# Tuning a nanobody against a bacterial DUF4258 domain-containing protein

Target, a bacterial DUF4258 domain-containing protein: MTKDEAKECLREFAQIGCFQQSVHCRERMKERQITTDDVLNVFLWGKVTEIEYKKEFDSWQCKVIGKDIDGEDLVFIAGIYEHCHTVRCITVY

Starting nanobody (numbered sequentially, not by an antibody scheme): EVQVVESGGGLVQPGGSLRLSCAASGFALSSDDYGLGWYRQAPGNQHERVAIISEFMGPQYPDSVKGRFTISRDNAKNTGYLQMNSLKSEDTAVYYCAALDDGGLYKAYWGQGTQVTVSS

Predicted complex (target, then binder):
């Protein structure tokens, strides 16, 4: 999976609102007052800067850099599973 | 401390069945942040994933074991299982379970392994 393919995957899930959030990611978002709308904005308009296949997990881990809805920088780690069948937000910086 | 410990390996004839157990501690198998995987390694080979399961996905298997192996969990006992049926000589390997933290650290926590030998 290329960075461009991953970006398209994240954008598609953000458009339909079907991505998942791990418990850890929700906790990190709460600590930083980051909302689901901020995640959607990053997945829609952000850039995939790093991507790695995680063999043991059978998933692609990607780093997504973008802006929240207020224009502040955000970095997410996302998991892409089963050829873009499932997308998870794993953590936020 | 996140730990998993395998058990239930042994010697079995071709066509036989065996059930492996994976006892987990330091985390809950019911957690959305953790998955469970089973892997095997024959001498001279790389690890092969044979099953994976999590709260956000159902069981997944490679074609080599699909229809013969079944991964499951007993959340009350915090224990995972691998039911292996219709065993073949090529299933001979050391089998490992791993806790899969893909909710935060993207880290696998490995057990020590249990030997499964399928011999005619």
């Amino acid at each position: 999976m290329t960075k461009d393919e991953a970006k398209e995957c994240l954008r598609e899930f953000a458009q339909i609102g079907c991505f998942q959030q791990s418990v850890h990611c929700r906790e990190r978002m709460k600590e930083r007052q980051i909302t689901t709308d901020d995640v959607l904005n990053v997945f829609l308009w952000g850039k995939v800067t790093e991507i790695e296949y995680k063999k043991e997990f059978d998933s692609w881990q990607c780093k997504v850099i973008g802006k929240d809805i207020d224009g502040e920088d955000l970095v997410f780690i996302a998991g892409i599973y089963e050829h873009c069948h499932t997308v998870r937000c794993i953590t936020v910086y | 401390e996140v730990q998993v410990v395998e058990s239930g390996g042994g010697l079995v004839q071709p066509g036989g069945s065996l059930r492996l157990s994976c006892a987990a501690s330091g985390f809950a198998l019911s957690s959305d942040d953790y998955g469970l995987g089973w892997y095997r390694q024959a001498p001279g080979n790389q690890h092969e994933r044979v099953a994976i399961i999590s709260e956000f996905m159902g069981p997944q298997y490679p074609d080599s074991v699909k229809g013969r192996f079944t991964i499951s969990r007993d959340n009350a006992k915090n224990t995972g299982y691998l039911q292996m049926n219709s065993l073949k000589s090529e299933d001979t390997a050391v089998y490992y379970c791993a806790a899969l933290d893909d909710g935060g650290l993207y880290k696998a926590y490995w057990g020590q392994g249990t030997q499964v030998t399928v011999s005619s």

Every structure and every verdict on binding here comes from computation, and none from a laboratory measurement.

## CDR2 and CDR3 at the target's aromatic patch

Round 1 introduces D102I/L105D into CDR3, and predicted affinity falls sharply. In the starting template, binder Asp102 lies against target Phe57 and hydrogen-bonds to target Tyr81, while binder Leu105 has no lasting contact. Isoleucine cannot form that bond, which may matter, but the variant cannot be placed reliably on the target.

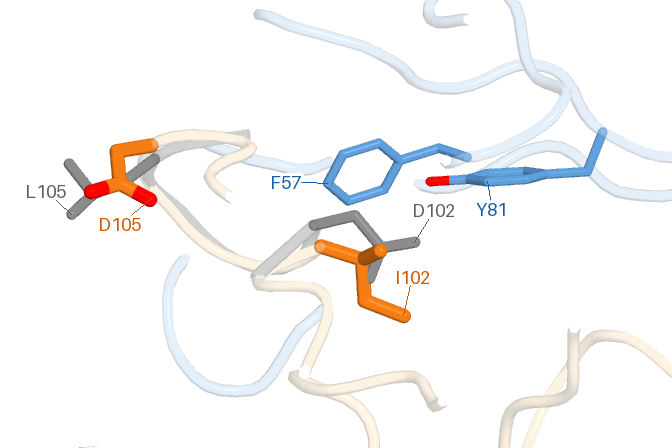
D102I/L105D near target Phe57 and Tyr81, with old side chains in gray, new ones in orange and target residues in blue. Only one of the repeated predictions is pictured each time, with dashes for its possible hydrogen bonds; the description keeps to bonds found in a majority of the models.

Round 2, F56S/Y106F, outperforms the template in silico. In CDR2, Phe56 rests on target Tyr81 and Arg88; serine keeps the Tyr81 contact, hydrogen-bonds to target Gln20 and makes a backbone bond to target Thr86. In CDR3, Phe106 retains tyrosine's contacts with target Lys54, Phe57, Gln61 and Ile90, adding Trp60, Gly79, Tyr81 and a backbone bond to Lys54. Binder Glu55 and Asp102 gain backbone bonds to target Gln20 and Arg88, respectively. Shedding a ring and a hydroxyl plausibly lets the loops settle closer, though their contributions cannot be separated. This variant becomes the template.

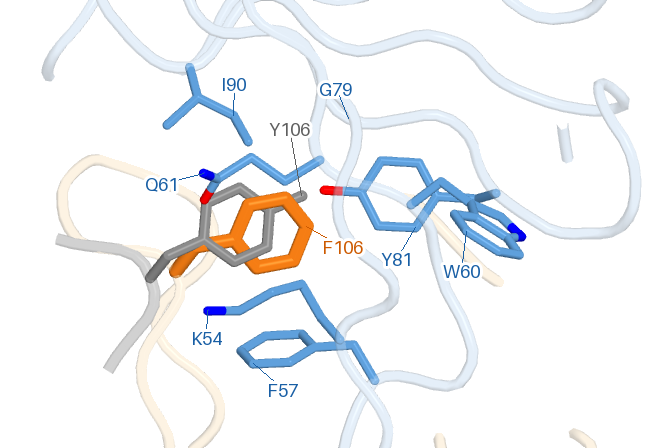
Y106F among target Lys54, Phe57, Trp60, Gln61, Gly79, Tyr81 and Ile90.

In round 3, L100I/D102L gives a far poorer predicted binder. Both original CDR3 residues touch target Phe57, and Asp102 also bonds to target Tyr81 and forms a salt bridge with target Arg88. No dependable complex emerges, but losing the carboxylate is a reasonable suspect.

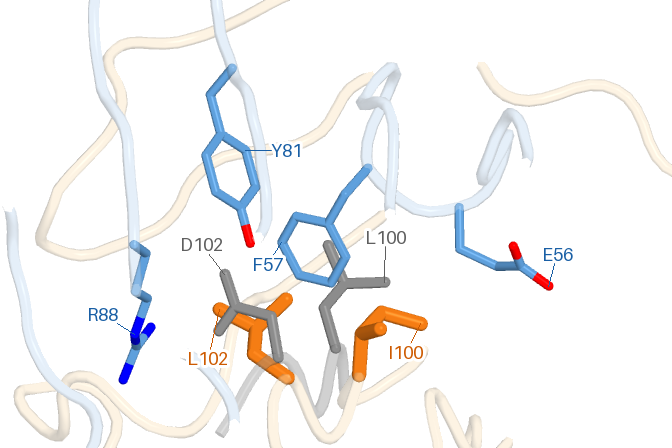
L100I/D102L beside target Glu56, Phe57, Tyr81 and Arg88.

Round 4 tests S56Y/G104Y, which underperforms in silico. Binder Tyr56 leans on target Tyr81 and Arg88 without serine's bonds to Gln20 and Thr86. In CDR3, Tyr104 presses against target His24, which glycine only grazes, and binder Asp33 loses its bond to the His24 backbone. Added bulk seems to displace hydrogen bonds.

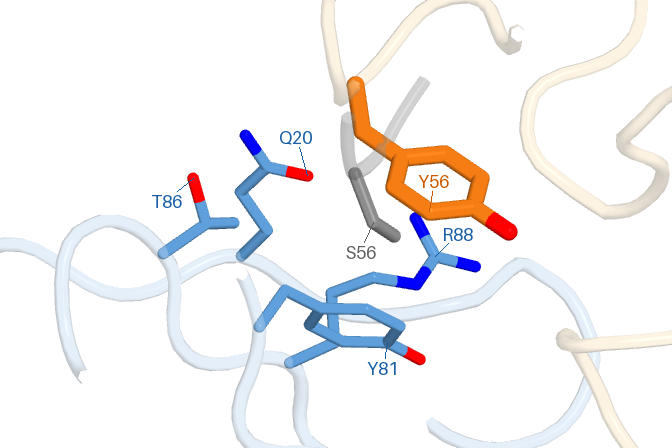
S56Y with target Gln20, Tyr81, Thr86 and Arg88.

With S56K/G104K in round 5, predicted affinity falls. Binder Lys56 gives up serine's bonds and puts a positive charge near target Arg88, while binder Lys104 meets target His24. Repulsion may contribute, but neutral tyrosines also underperform, so size is the likelier common factor.

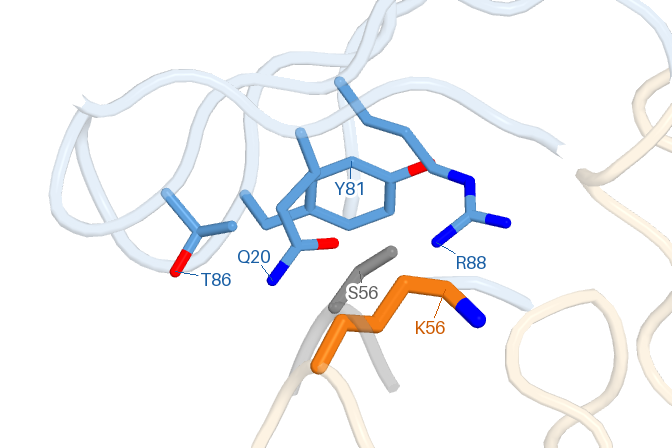
S56K with target Gln20, Tyr81, Thr86 and Arg88.

## Along CDR3 and across to CDR2

Round 6 makes G103T/K107A, and predicted affinity drops steeply. In the template, binder Gly103 makes a backbone bond to target Ser22, whereas binder Lys107 only brushes target Phe57. The loop may need glycine's compactness or flexibility, although the variant's placement is too uncertain to show this.

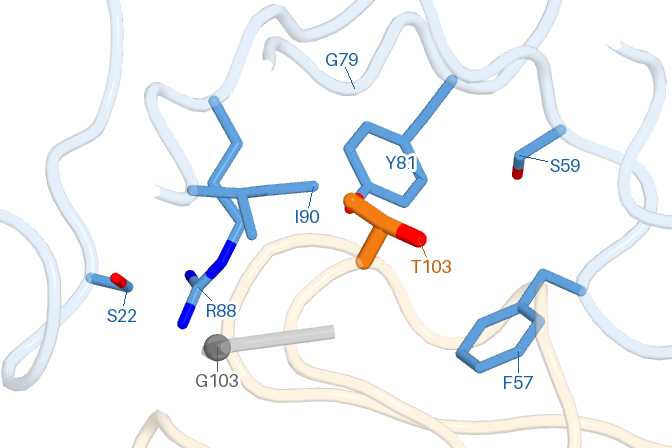
G103T laid onto the template's pose, near target Ser22, Arg88 and Ile90.

Round 7, E55L/D102F, yields a poorer predicted binder. Binder Leu55 loses the backbone bond to target Gln20, and neighbouring Ser56 also lets go of that residue. Binder Phe102 still contacts target Phe57 and Tyr81 but lacks aspartate's polar links to Tyr81 and Arg88. Aromatic contact apparently does not repay these losses.

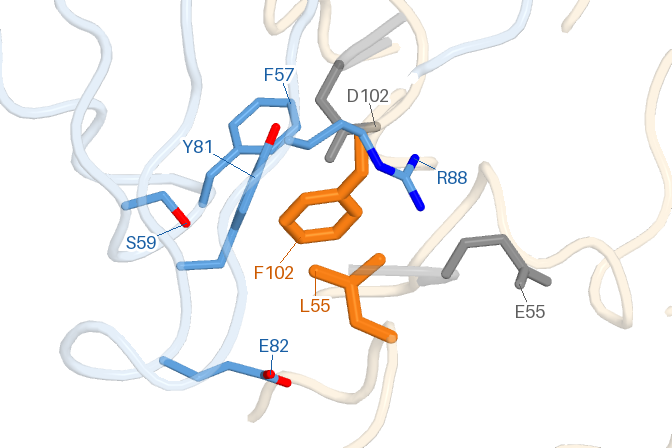
E55L/D102F with target Phe57, Ser59, Tyr81, Glu82 and Arg88.

In round 8, F106A/A108W underperforms by a wide margin in silico. Alanine removes the binder ring that reaches target Lys54, Phe57 and Ile90, while tryptophan adds bulk where binder Ala108 meets target Glu56. A cavity or crowding could be responsible; there is no trustworthy structure to distinguish them.

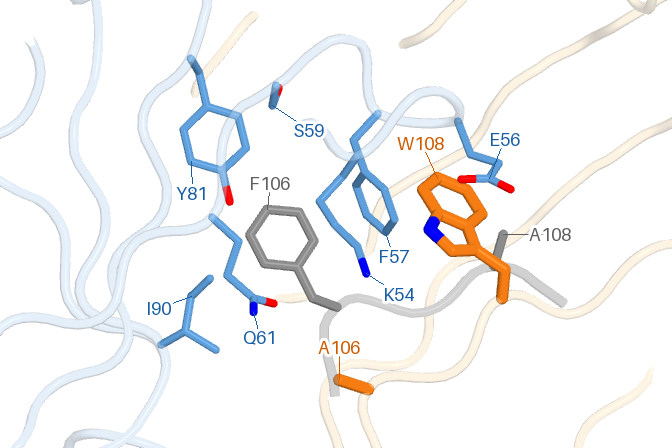
F106A/A108W laid onto the template's pose, near target Lys54, Glu56, Phe57 and Ile90.

Round 9 combines S56K/G103N and produces a much poorer predicted binder. Both mutations enlarge residues that form hydrogen bonds, binder Ser56 with target Gln20 and Thr86, and binder Gly103 with target Ser22. Crowding is plausible, but the variant finds no convincing position.

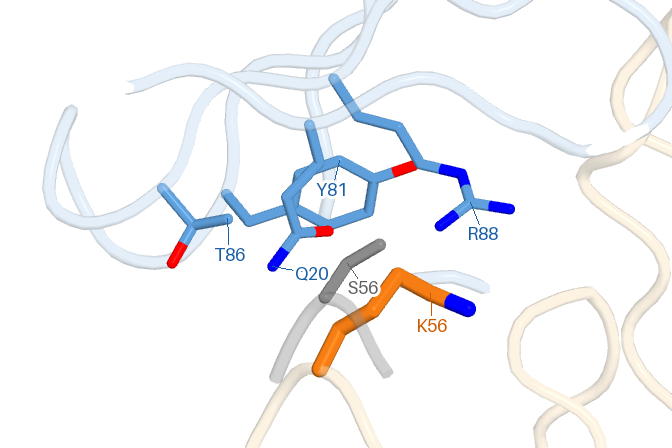
S56K beside target Gln20, Tyr81, Thr86 and Arg88.

## CDR2 beside target Tyr81 and Thr86

Round 10 brings S56A/D101N, and predicted affinity rises. Binder Ala56 keeps the contact with target Tyr81 and the backbone bond to Thr86, so serine's bond to target Gln20 appears dispensable. In CDR3, Asn101 removes a negative charge but, like aspartate, only skims target Phe57. Binder Asp32 gains a bond to the backbone of target Val23, while binder Asp33 loses its packing against Val23 and its salt bridge with target Arg88. These mixed changes do not clearly explain the gain. Both mutations join the template.

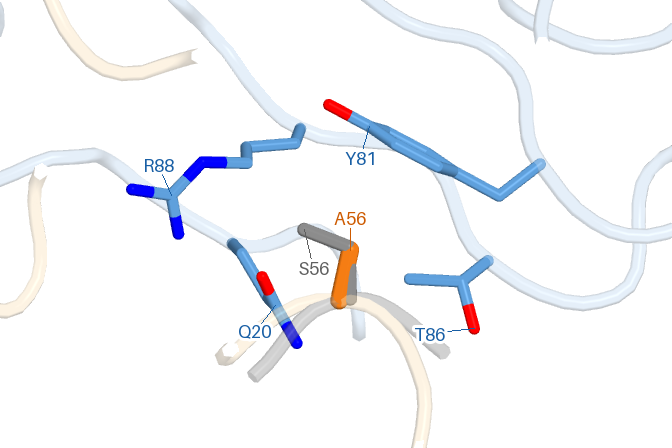
S56A with target Gln20, Tyr81, Thr86 and Arg88.

Round 11, A56L/L100V, greatly underperforms the new template in silico. Leucine enlarges the side chain facing target Tyr81, and valine shortens the one facing target Phe57. Both sites stay hydrophobic, which hints at a problem of shape, but no reliable complex is available to check.

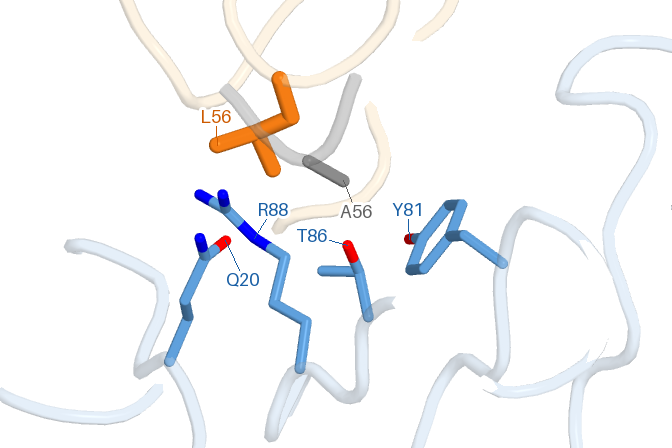
A56L near target Gln20, Tyr81, Thr86 and Arg88.

For A56F/D102F in round 12, predicted affinity falls a long way. Binder Phe56 reaches target Arg88 but forfeits the backbone bond to Thr86. Binder Phe102 lies against target Phe57 and Tyr81 without aspartate's hydrogen bonds or salt bridge. As in round 7, nonpolar surface seems a poor trade for polar pairing.

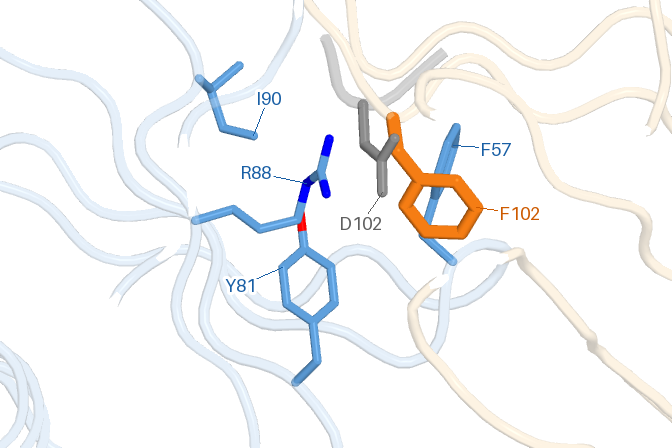
D102F among target Phe57, Tyr81, Arg88 and Ile90.

Round 13 changes CDR2 alone, with E55Y/A56L, and the result is a far poorer predicted binder. Binder Leu56 touches target Gln20, Tyr81, Thr86 and Arg88, yet the backbone bonds from position 55 to Gln20 and from position 56 to Thr86 disappear. Larger side chains may touch more of the target while holding the backbone away.

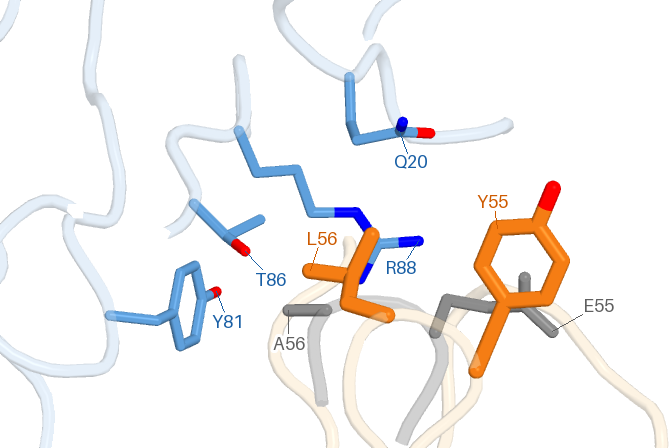
E55Y/A56L with target Gln20, Tyr81, Thr86 and Arg88.

## The loops around target Arg88 and Ile90

In round 14, D102G/F106R lowers predicted affinity sharply. Binder Gly102 loses aspartate's links to target Tyr81 and Arg88. Binder Arg106 hydrogen-bonds to target Ser59, Gln61 and Tyr81 but gives up the ring's contacts with Lys54 and Gly79. The new bonds apparently cannot offset the combined losses.

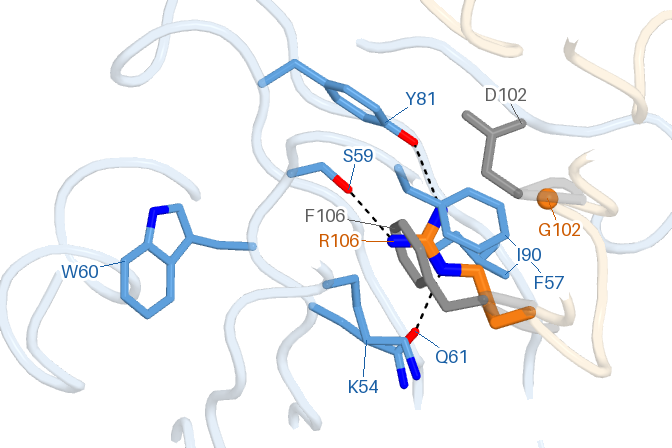
D102G/F106R among target Lys54, Phe57, Ser59, Gln61, Tyr81 and Ile90.

Round 15, D102E/G104A, underperforms heavily in silico. Binder Glu102 keeps the charge and the bond to target Tyr81 but no longer pairs with target Arg88. Binder Ala104 meets target His24, and binder Asp33 loses its bond there, as it does in the Tyr104 and Lys104 variants. Even one extra carbon at each site may upset the geometry.

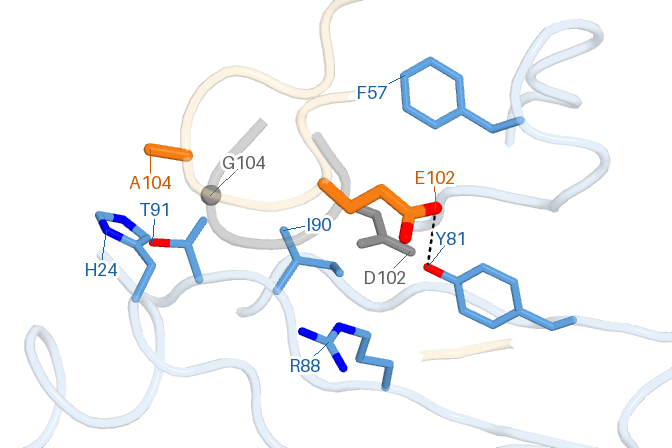
D102E/G104A with target His24, Phe57, Tyr81 and Arg88.

Round 16 tests Q60Y/G103L, a much poorer predicted binder. In the template, Gln60 of CDR2 hydrogen-bonds to target Glu82, and binder Gly103 sits lightly against target Ser22, His24, Cys25, Arg88 and Ile90. Like the other Gly103 variants, this one cannot be placed with confidence, suggesting little room for a side chain.

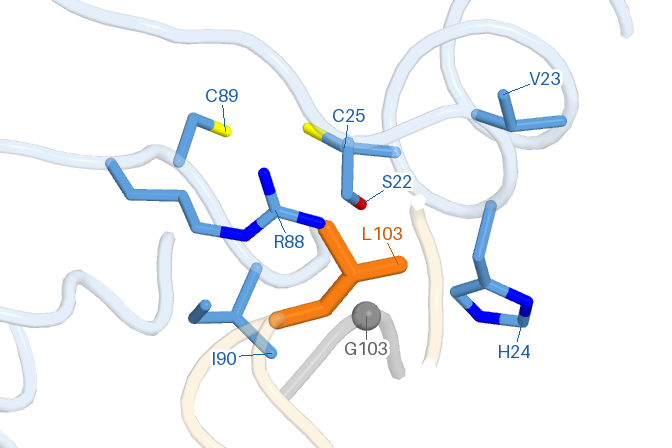
G103L laid onto the template's pose, near target Ser22, His24, Cys25, Arg88 and Ile90.

Round 17 restores two starting residues with A56F/F106Y, and predicted affinity falls. Binder Phe56 loses the backbone bond to target Thr86, binder Tyr106 loses contact with target Gly79, and binder Asp102 disengages from target Arg88. This roughly reverses round 2 and supports the value of a small residue at 56 together with Phe106.

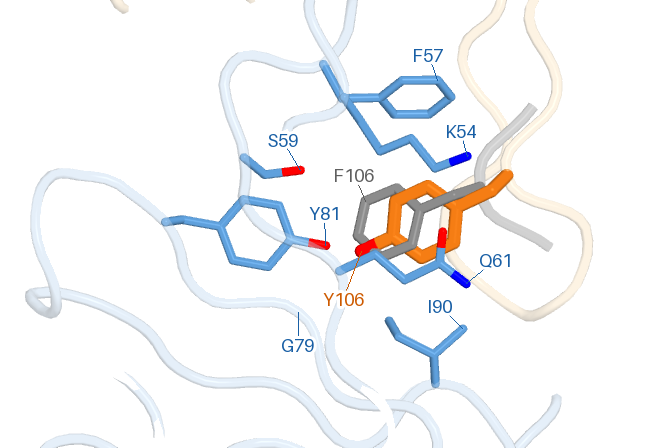
F106Y among target Lys54, Phe57, Gln61, Gly79, Tyr81 and Ile90.

## The whole interface

The best design is the round 10 template, which carries F56A/D101N/Y106F. It is a far better predicted binder than the starting nanobody, and its interface is modelled with moderate confidence.

Final sequence: EVQVVESGGGLVQPGGSLRLSCAASGFALSSDDYGLGWYRQAPGNQHERVAIISEAMGPQYPDSVKGRFTISRDNAKNTGYLQMNSLKSEDTAVYYCAALNDGGLFKAYWGQGTQVTVSS

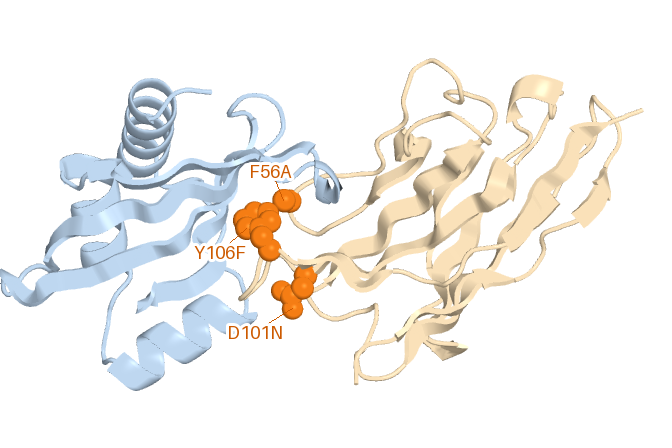
The final complex, with the target in pale blue, the binder in pale orange and side chains that differ from the start as orange spheres.

Because mutations always come in pairs, preferences at single positions are inferences. The predictions favor a small residue, alanine or serine, at binder position 56, where the CDR2 backbone approaches target Gln20 and Thr86. In CDR3 they favor aspartate at 102, bridging target Tyr81 and Arg88, and phenylalanine at 106, against target Lys54, Phe57, Gln61, Gly79 and Ile90. They also support keeping binder Glu55, Leu100, Gly103 and Gly104, while the role of Asn101 is unclear.

Around this core, binder Asp32 and Asp33 in CDR1 hold the target backbone at Val23 and His24, and framework Tyr39, Arg49 and Trp110 engage the target stretch from Lys55 to Asp58; no round tests these residues. The predictions disfavor bulk at binder position 56, side chains at 103 or 104, removal of the ring at 106, and every tested replacement of Asp102, even glutamate.